A binder for this iron-sulfur cluster assembly protein from Haptolina ericina has to cover two kinds of surface at once. One is a stretch of β-sheet where exposed hydrophobic side chains lie beside lysines. The other is a group of loops, rich in glycine and cysteine, that offers backbone atoms for hydrogen bonding. Which side chains suit each part?

Target sequence: MMMTRTLATRSVGFSRTALACARRGYHERIVDHYEAPRNVGSMDKKDPTVGTGLVGAPACGDVMKLQMKFGPDGRVEEAVFKTFGCGSAIASSSYTTEWVKGKTMEECATIENKDIAAHLKLPPVKLHCSMLAEDAVKAAIKDYKHKQTQLAEASGSSS

The starting design, an 89-residue helical minibinder: DPDLGISDEEFVKIFIAYFNNDEDGSFFKFLKNNPELAELMNSKFVSYFEEGADEREIALMFMRDLKKENPKLFAKFYEKIIEYYKERQ

Modelled complex:
């Protein structure tokens, strides 16, 4: 596959560029999610049905924002992300937003970095990227739960 | 420490390329060996990101803030980025 090496040399700007070296040595699942990321975007963090997880990785400087909108049935209707990081961090975010769709909060809470890393075939030096994605989901769930508690208290259960 | 007269824009592009494409983990290892820099980078990146800065703006703001606020850490950061650049010439 001679074409895989030439893709690594043509990074330009911030849009969909792979940055020339990002693809080198990565599994095709990482490349797919990196070059065609799913669910890039933002939701209103004040929306009480949206859980927002904003996490950073001190060891590498990656920053991930993951947001999940829960429907009336308690399942994730929509998930979006924005990530500042390496290709592995972007791929982890992208895959994770697809994985959480349709799941309950309890199912989302079972997410583990090892499952993300195994699916994407993350190289050993990039395993921290799947940990960041796990942390982002759990932070989003925590944020959603907090908002639901605040709404219950604010609606004046006058006990 | 050879300063090649690289503009802020050129430096930022080199840093972003290194940060995004750290295949061998050498930047990750550098940060691991420099925990004060790593912690400052994380806190600044999270702050800039939350303010809505894009990738270029985050890198530029960090470079400028680090240079102004902690020249010794900046020199270390700069040297590492230039080392990466030279290795790819």
């Amino acid at each position: 596959m001679m074409m895989t090496r030439t893709l690594a040399t043509r990074s330009v700007g911030f849009s969909r560029t792979a940055l020339a070296c990002a693809r080198r040595g990565y599994h095709e699942r990482i490349v797919d999610h990196y070059e065609a990321p799913r669910n890039v975007g933002s939701m209103d963090k004040k929306d009480p049905t949206v859980g927002t997880g904003l996490v950073g990785a001190p060891a590498c400087g990656d920053v991930m924002k993951l947001q999940m909108k829960f429907g009336p049935d308690g399942r994730v209707e929509e998930a979006v992300f924005k990530t500042f990081g390496c290709g592995s961090a972007i791929a982890s975010s992208s895959y994770t937003t697809e994985w959480v769709k349709g799941k309950t909060m309890e199912e989302c809470a079972t997410i583990e970095n090892k499952d993300i890393a195994a699916h994407l075939k993350l190289p050993p030096v990039k395993l921290h990227c799947s940990m960041l994605a796990e942390d982002a989901v759990k932070a989003a769930i925590k944020d959603y739960k907090h908002k639901q508690t605040q709404l219950a208290e604010a609606s004046g259960s006058s006990s | 420490d050879p300063d090649l007269g690289i503009s802020d824009e050129e430096f930022v592009k080199i840093f972003i390329a290194y940060f995004n494409n750290d295949e061998d983990g050498s930047f990750f290892k550098f940060l691991k060996n420099n925990p004060e820099l790593a912690e400052l980078m994380n806190s600044k990146f999270v702050s800039y990101f939350e303010e809505g800065a894009d990738e270029r703006e985050i890198a530029l703001m960090f470079m400028r803030d680090l240079k102004k606020e902690n020249p010794k850490l900046f020199a270390k950061f700069y040297e590492k980025i230039i080392e990466y650049y030279k290795e790819r010439q």

The structures and binding changes here are computed, not measured, and reflect how a model rates each predicted interface. Every substitution is in the binder, and each mutant is compared with the working design, the best one so far.

Q: Binder E23, in a loop, rests against target R24. F49, on helix 3, spreads over the target's L54, V63, K65, K82, T83 and F84. What does E23K+F49S do?

A: Computed binding goes down, and the model cannot place the binder with confidence. Serine is probably too small and polar to cover that patch, though putting lysine near an arginine may also cost something.

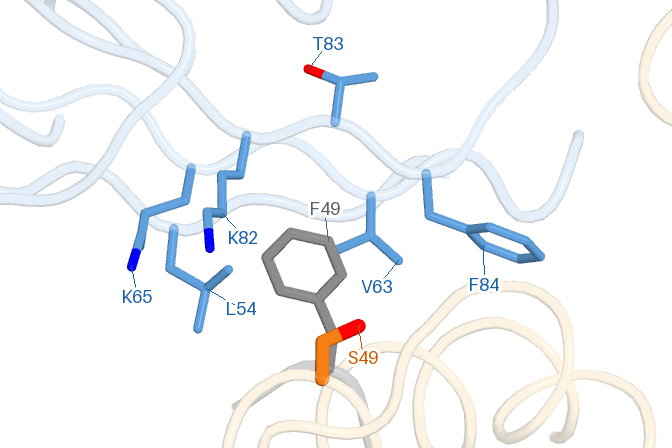
F49S overlaid on the starting pose near target L54, V63 and F84, with the old side chain gray, the new one orange and target residues blue. Throughout, dashed lines are the polar contacts of just the one model drawn; some don't hold up in repeat predictions, and the text doesn't count them.

Q: Binder N21 has no consistent partner, while L31, on helix 2, touches target C60. How does N21S+L31K fare?

A: It is predicted to be deleterious, with no reliable pose. A plausible cause is the charge placed where leucine gave the cysteine a nonpolar neighbor, but the two substitutions cannot be separated.

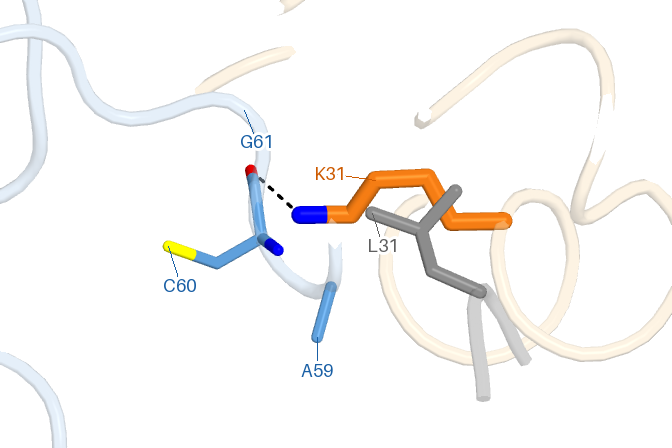
L31K with target A59, C60 and G61.

Q: What about E23D+R56K, which shortens the acid beside target R24 and changes a helix 4 residue with no steady contact?

A: The prediction is neutral. D23 only grazes target Y26 and V125, and K56 finds no partner. The contact with R24 seems dispensable.

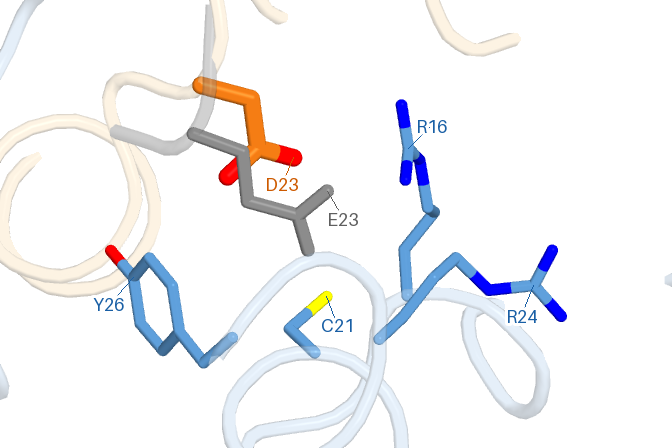
E23D with target R16, C21, R24 and Y26.

Q: Binder F45, on helix 3, lies against target G61, V63 and F84. What happens with F45M+R56L, which also revisits the noncontacting R56?

A: Computed binding holds about level. M45 keeps V63 and F84, L56 makes no steady contact, and binder F15 and A59 now reach target F84. A flexible hydrophobic chain can apparently stand in for the ring.

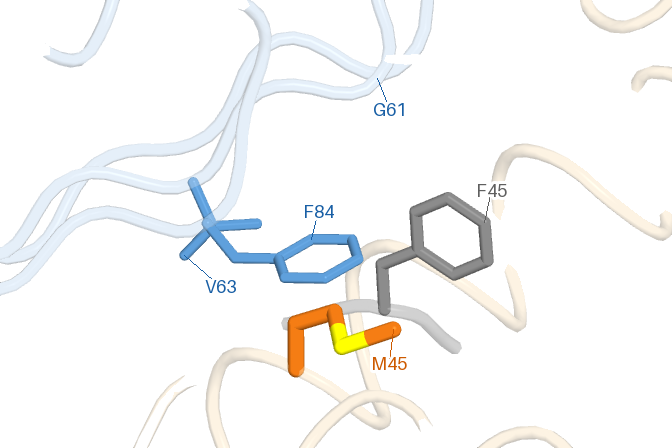
F45M with target G61, V63 and F84.

Q: Binder F28, on helix 2, meets target A59, C60 and H128, and F49 covers the sheet around target L54 and V63. What comes of F28W+F49Q?

A: Computed binding drops sharply, leaving no trustworthy pose. Tryptophan may crowd the cysteine loop, and glutamine again makes position 49 polar. Either could be responsible.

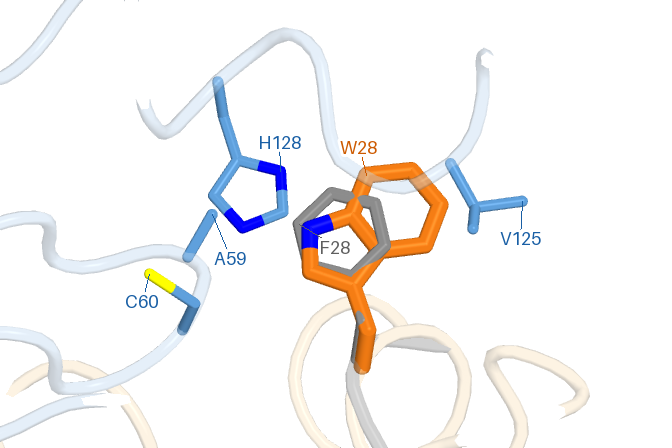
F28W overlaid on the starting pose, with target A59, C60, V125 and H128.

Q: Binder A38, on helix 3, just brushes target P58, and E23 still sits by target R24. How does E23M+A38W do?

A: It is predicted to diminish binding greatly, and the binder's placement becomes uncertain. A space that suits alanine may have no room for tryptophan, although the methionine cannot be cleared.

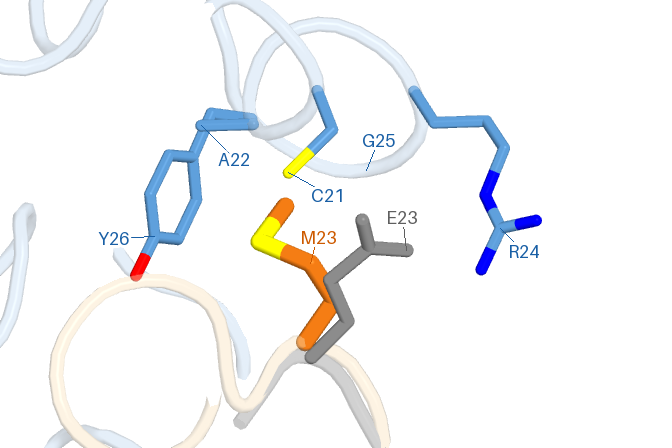
E23M with target A22, R24, G25 and Y26.

Q: Binder N20, on helix 1, forms a backbone-to-backbone hydrogen bond with target G87. What if it changes along with E23, the neighbor of target R24, in N20R+E23V?

A: Computed binding goes up, and this becomes the working design. R20 keeps the bond, which needs no particular side chain. V23 settles against target Y26, and binder F28 picks up target V125. Valine on an aromatic ring is a reasonable source of the gain, but arginine may share the credit.

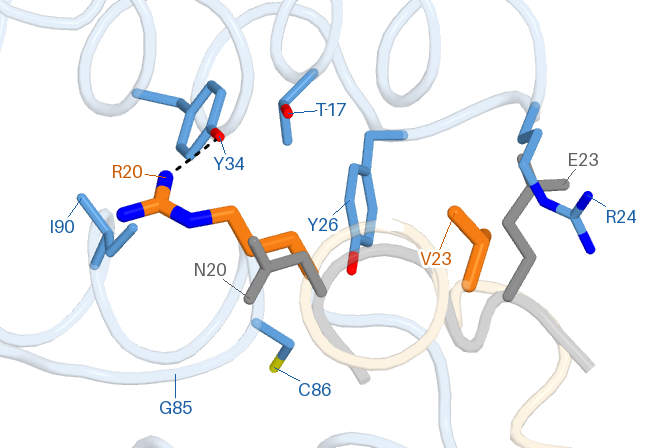
N20R+E23V with target R24, Y26, Y34 and I90.

Q: R20Y+F49G alters both the residue bonded to target G87 and the ring covering the target's sheet. What is the result?

A: The mutant is predicted to be strongly deleterious, and no dependable pose emerges. Glycine removes the side chain at 49 and tends to destabilize helices, so it is the likelier culprit, though tyrosine is not tested alone.

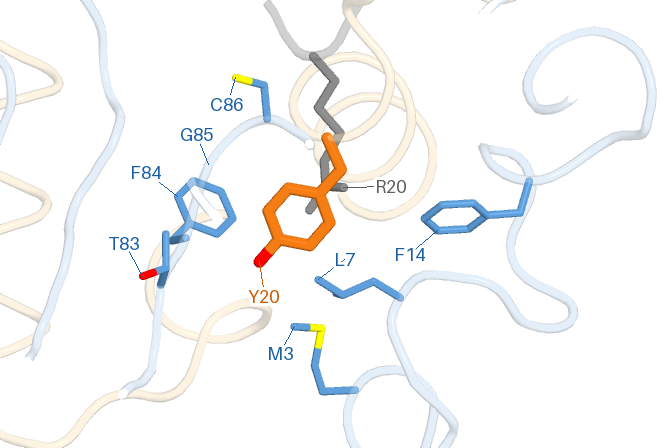
R20Y with target F14, F84, G85 and C86.

Q: On helix 3, binder N42 touches target G56 and P58 and hydrogen bonds to the backbone of A57. Binder E50 forms a salt bridge with target K45 and leans on L54. What does N42I+E50V do?

A: Computed binding falls steeply, with no convincing placement. Neither new side chain can make its predecessor's polar interaction, and both are β-branched, which may strain the helix.

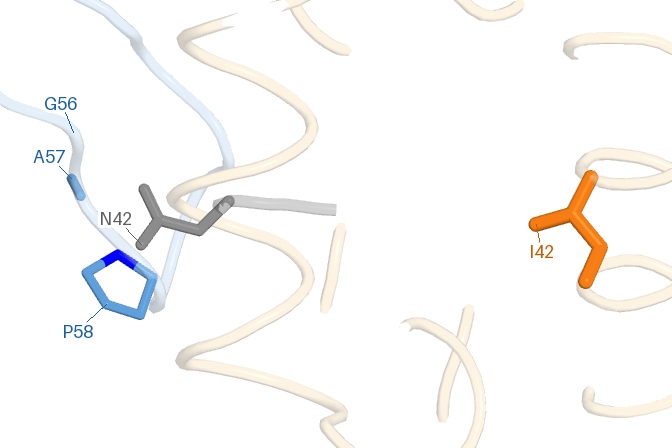
N42I overlaid on the earlier pose, with target G56, A57 and P58.

Q: Binder F19, on helix 1, contacts target G61, F84 and G85, next to R20 and its bond to target G87. How does F19Y+R20V compare?

A: It is predicted to be neutral. Y19 adds hydrogen bonds to target D62, while V20 keeps the G87 bond, touches target Y34 and bonds through its backbone to Y26. Binder A38 reaches target A59, but F28 loses target V125 and N42 loses its bond to target A57. The gains and losses may cancel.

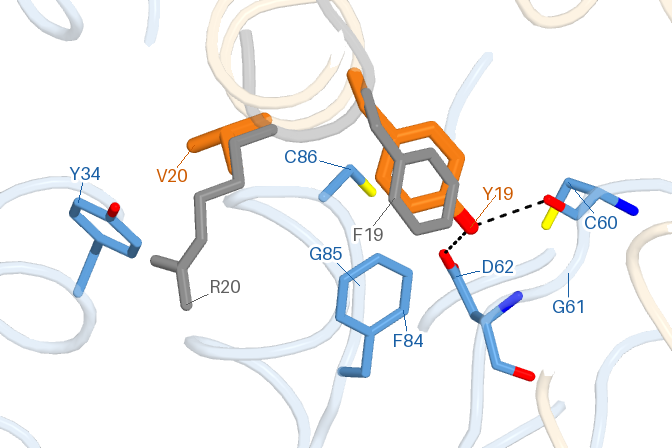
F19Y+R20V with target Y34, G61, D62 and F84.

Q: Binder A17, on helix 1, has no steady contact, while F49 spans the sheet from target L54 to F84. What about A17I+F49L?

A: This pair is predicted to boost binding and is carried forward. L49 keeps target L54, V63, K65 and K82, trading T83 and F84 for M64. I17 meets target F14, binder F15 and I16 reach target F84, and R20 reaches target I90, though F28 leaves target A59. Unlike serine, glutamine and glycine, leucine preserves a sizable nonpolar surface, which seems to be what position 49 needs. The gain itself could come from either substitution.

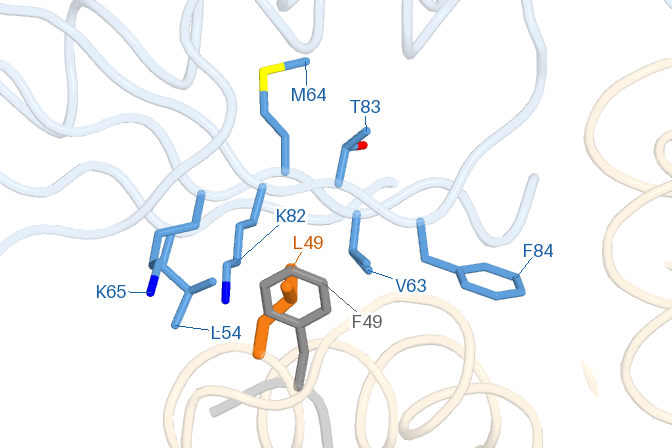
F49L with target L54, V63, M64, K65 and K82.

Q: Binder F19 now touches target G61, D62, F84 and G85, and F28 touches target C60, V125 and H128. What happens when both become amides in F19N+F28Q?

A: Computed binding rises, giving a new working design. N19 retains only F84 and G85. Q28 stays on C60 and hydrogen bonds to the backbone of V125. Amides may suit loops with exposed backbone, though the contacts do not fully explain why losing two rings helps.

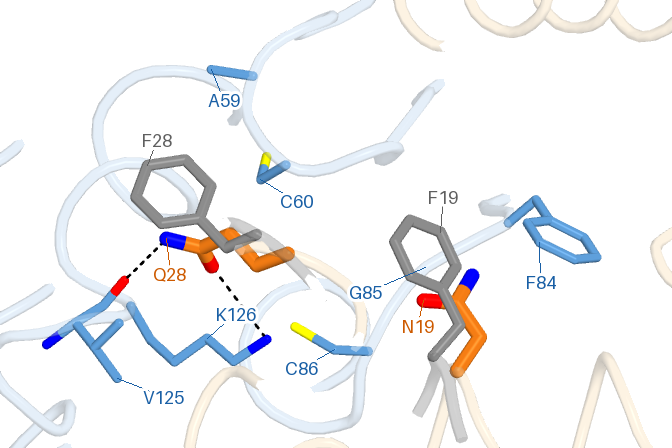
F19N+F28Q with target C60, F84, G85 and V125.

Q: Binder E55 and A59, on helix 4, both rest on target F84. What is the effect of E55R+A59K?

A: It is predicted to be severely deleterious. K59 still touches F84, but R55 only skims target T83 and I90. Binder I16 and N19 lose F84, and R20 loses I90. Two long, positive side chains probably disturb the packing around that ring.

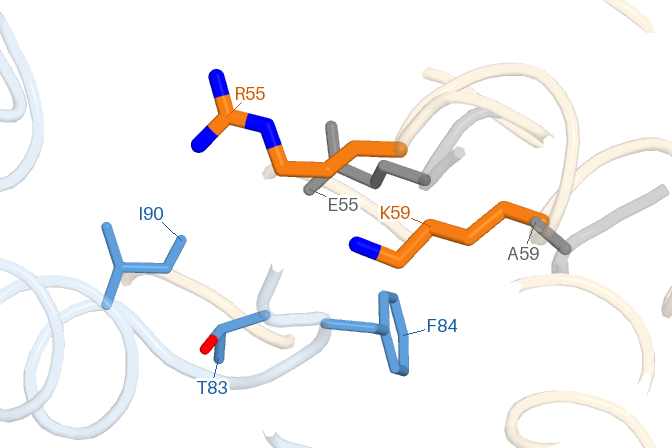
E55R+A59K with target T83, F84 and I90.

Q: On helix 1, binder E9 has no steady partner and F15 contacts target F84. How does E9Q+F15Y fare?

A: Computed binding is essentially unchanged. Q9 stays out of contact and Y15 keeps F84, so the hydroxyl seems tolerated. Binder N19 slips off F84 and N42 loses its bond to target A57, with no evident net cost.

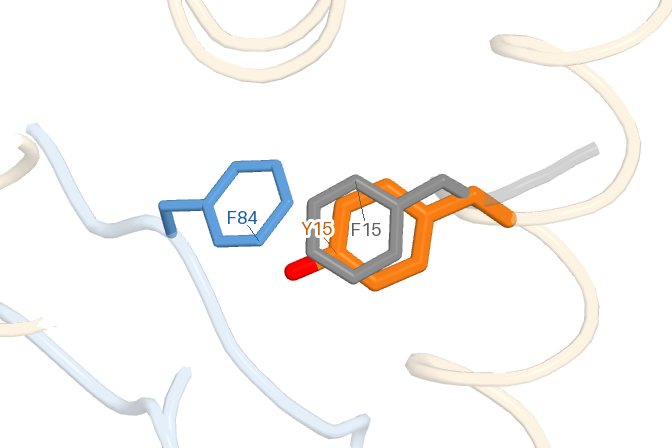
F15Y with target F84.

Q: Binder E10 has no regular contact, while N42 lies on target G56 and P58 and bonds to A57. What does E10W+N42L do?

A: Computed binding goes down. W10 finds no partner, and L42 keeps the packing without the hydrogen bond. That bond has also vanished in neutral mutants, so its loss is an incomplete explanation. Taken with N42I, the result hints that a hydrophobic residue fits poorly against this stretch of backbone.

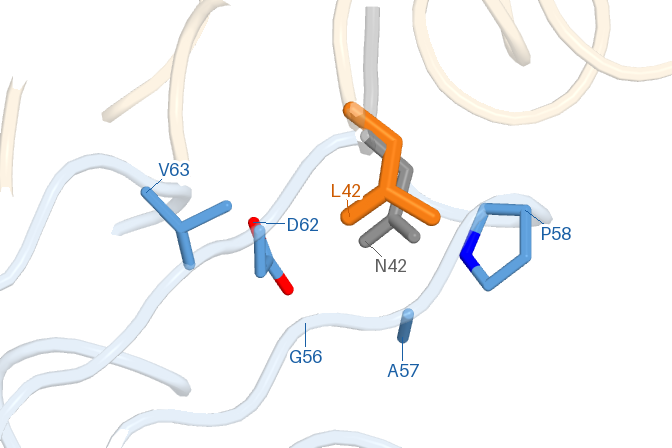
N42L with target G56, A57 and P58.

Q: The binder's loop residue G25 lightly touches target V125, as A38 does target P58. What comes of G25Y+A38T?

A: It is predicted to diminish binding. Y25 lies against target V125 and K126, and T38 against target A59. However, binder D22 loses its backbone bond to K126, and Q28 leaves target C60. The added bulk may displace the binder's loop and helix 2.

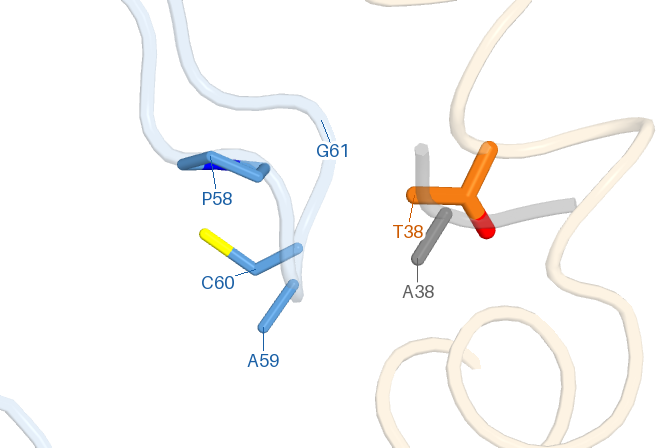
A38T with target P58, A59, C60 and G61.

Q: Binder F45 now contacts target V63 and F84, and V46 contacts target L54 and V63. How does F45M+V46L do?

A: It is predicted to be beneficial and is kept. M45 holds the same partners, while L46 extends to target V55 and G56. Binder M41 gains target G61, and N19 leaves target F84. F45M was part of a neutral pair earlier, so leucine's longer reach and greater helix preference are the likelier causes, although the background has changed since then.

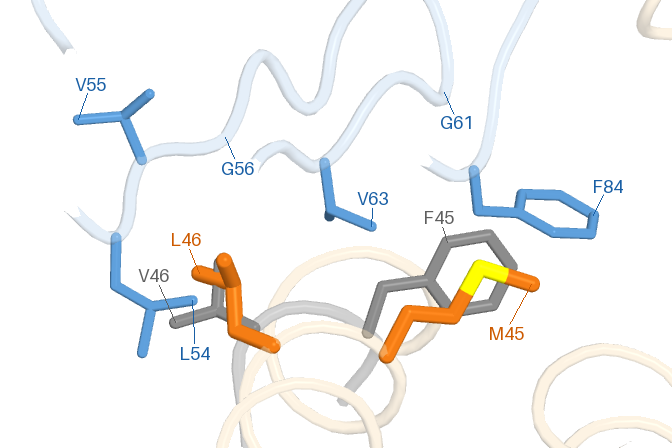
F45M+V46L with target L54, V55, G56, V63 and F84.

That mutant is the best design overall. It carries A17I+F19N+N20R+E23V+F28Q+F45M+V46L+F49L, its modelled interface is confident, and its computed binding is far above that of the start.

Final sequence: DPDLGISDEEFVKIFIIYNRNDVDGSFQKFLKNNPELAELMNSKMLSYLEEGADEREIALMFMRDLKKENPKLFAKFYEKIIEYYKERQ

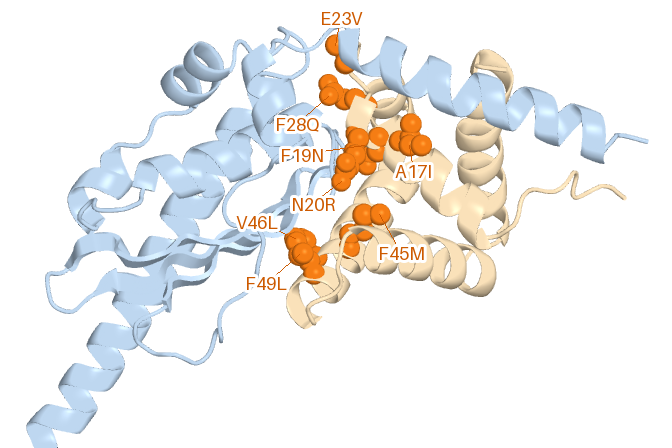
The final complex, with the target pale blue, the binder pale orange and side chains that differ from the start as orange spheres.

For the sheet, the predictions favor a hydrophobic face on helix 3, with binder M45, L46 and L49 covering target L54, V63 and their neighbors, and E50 pairing with target K45 at the edge. Aromatic rings are unnecessary on that face, but every mutant with a small or polar residue at 49 loses computed binding. Target F84 is a second anchor, surrounded by binder F15, M45, E55, I58 and A59, and the predictions argue against placing positive charges at both 55 and 59.

Along the target's loops, they favor amides at binder positions 19, 28 and 42, valine at 23 against target Y26, and backbone hydrogen bonds from binder 20 to target G87 and from 22 to target K126. Extra bulk at 25 or 38, tryptophan at 28, lysine at 31 and hydrophobic replacements at 42 appear only in mutants predicted to bind less well. Since the substitutions all come in pairs, these are reasons for caution at each position and do not settle the effect of any one residue.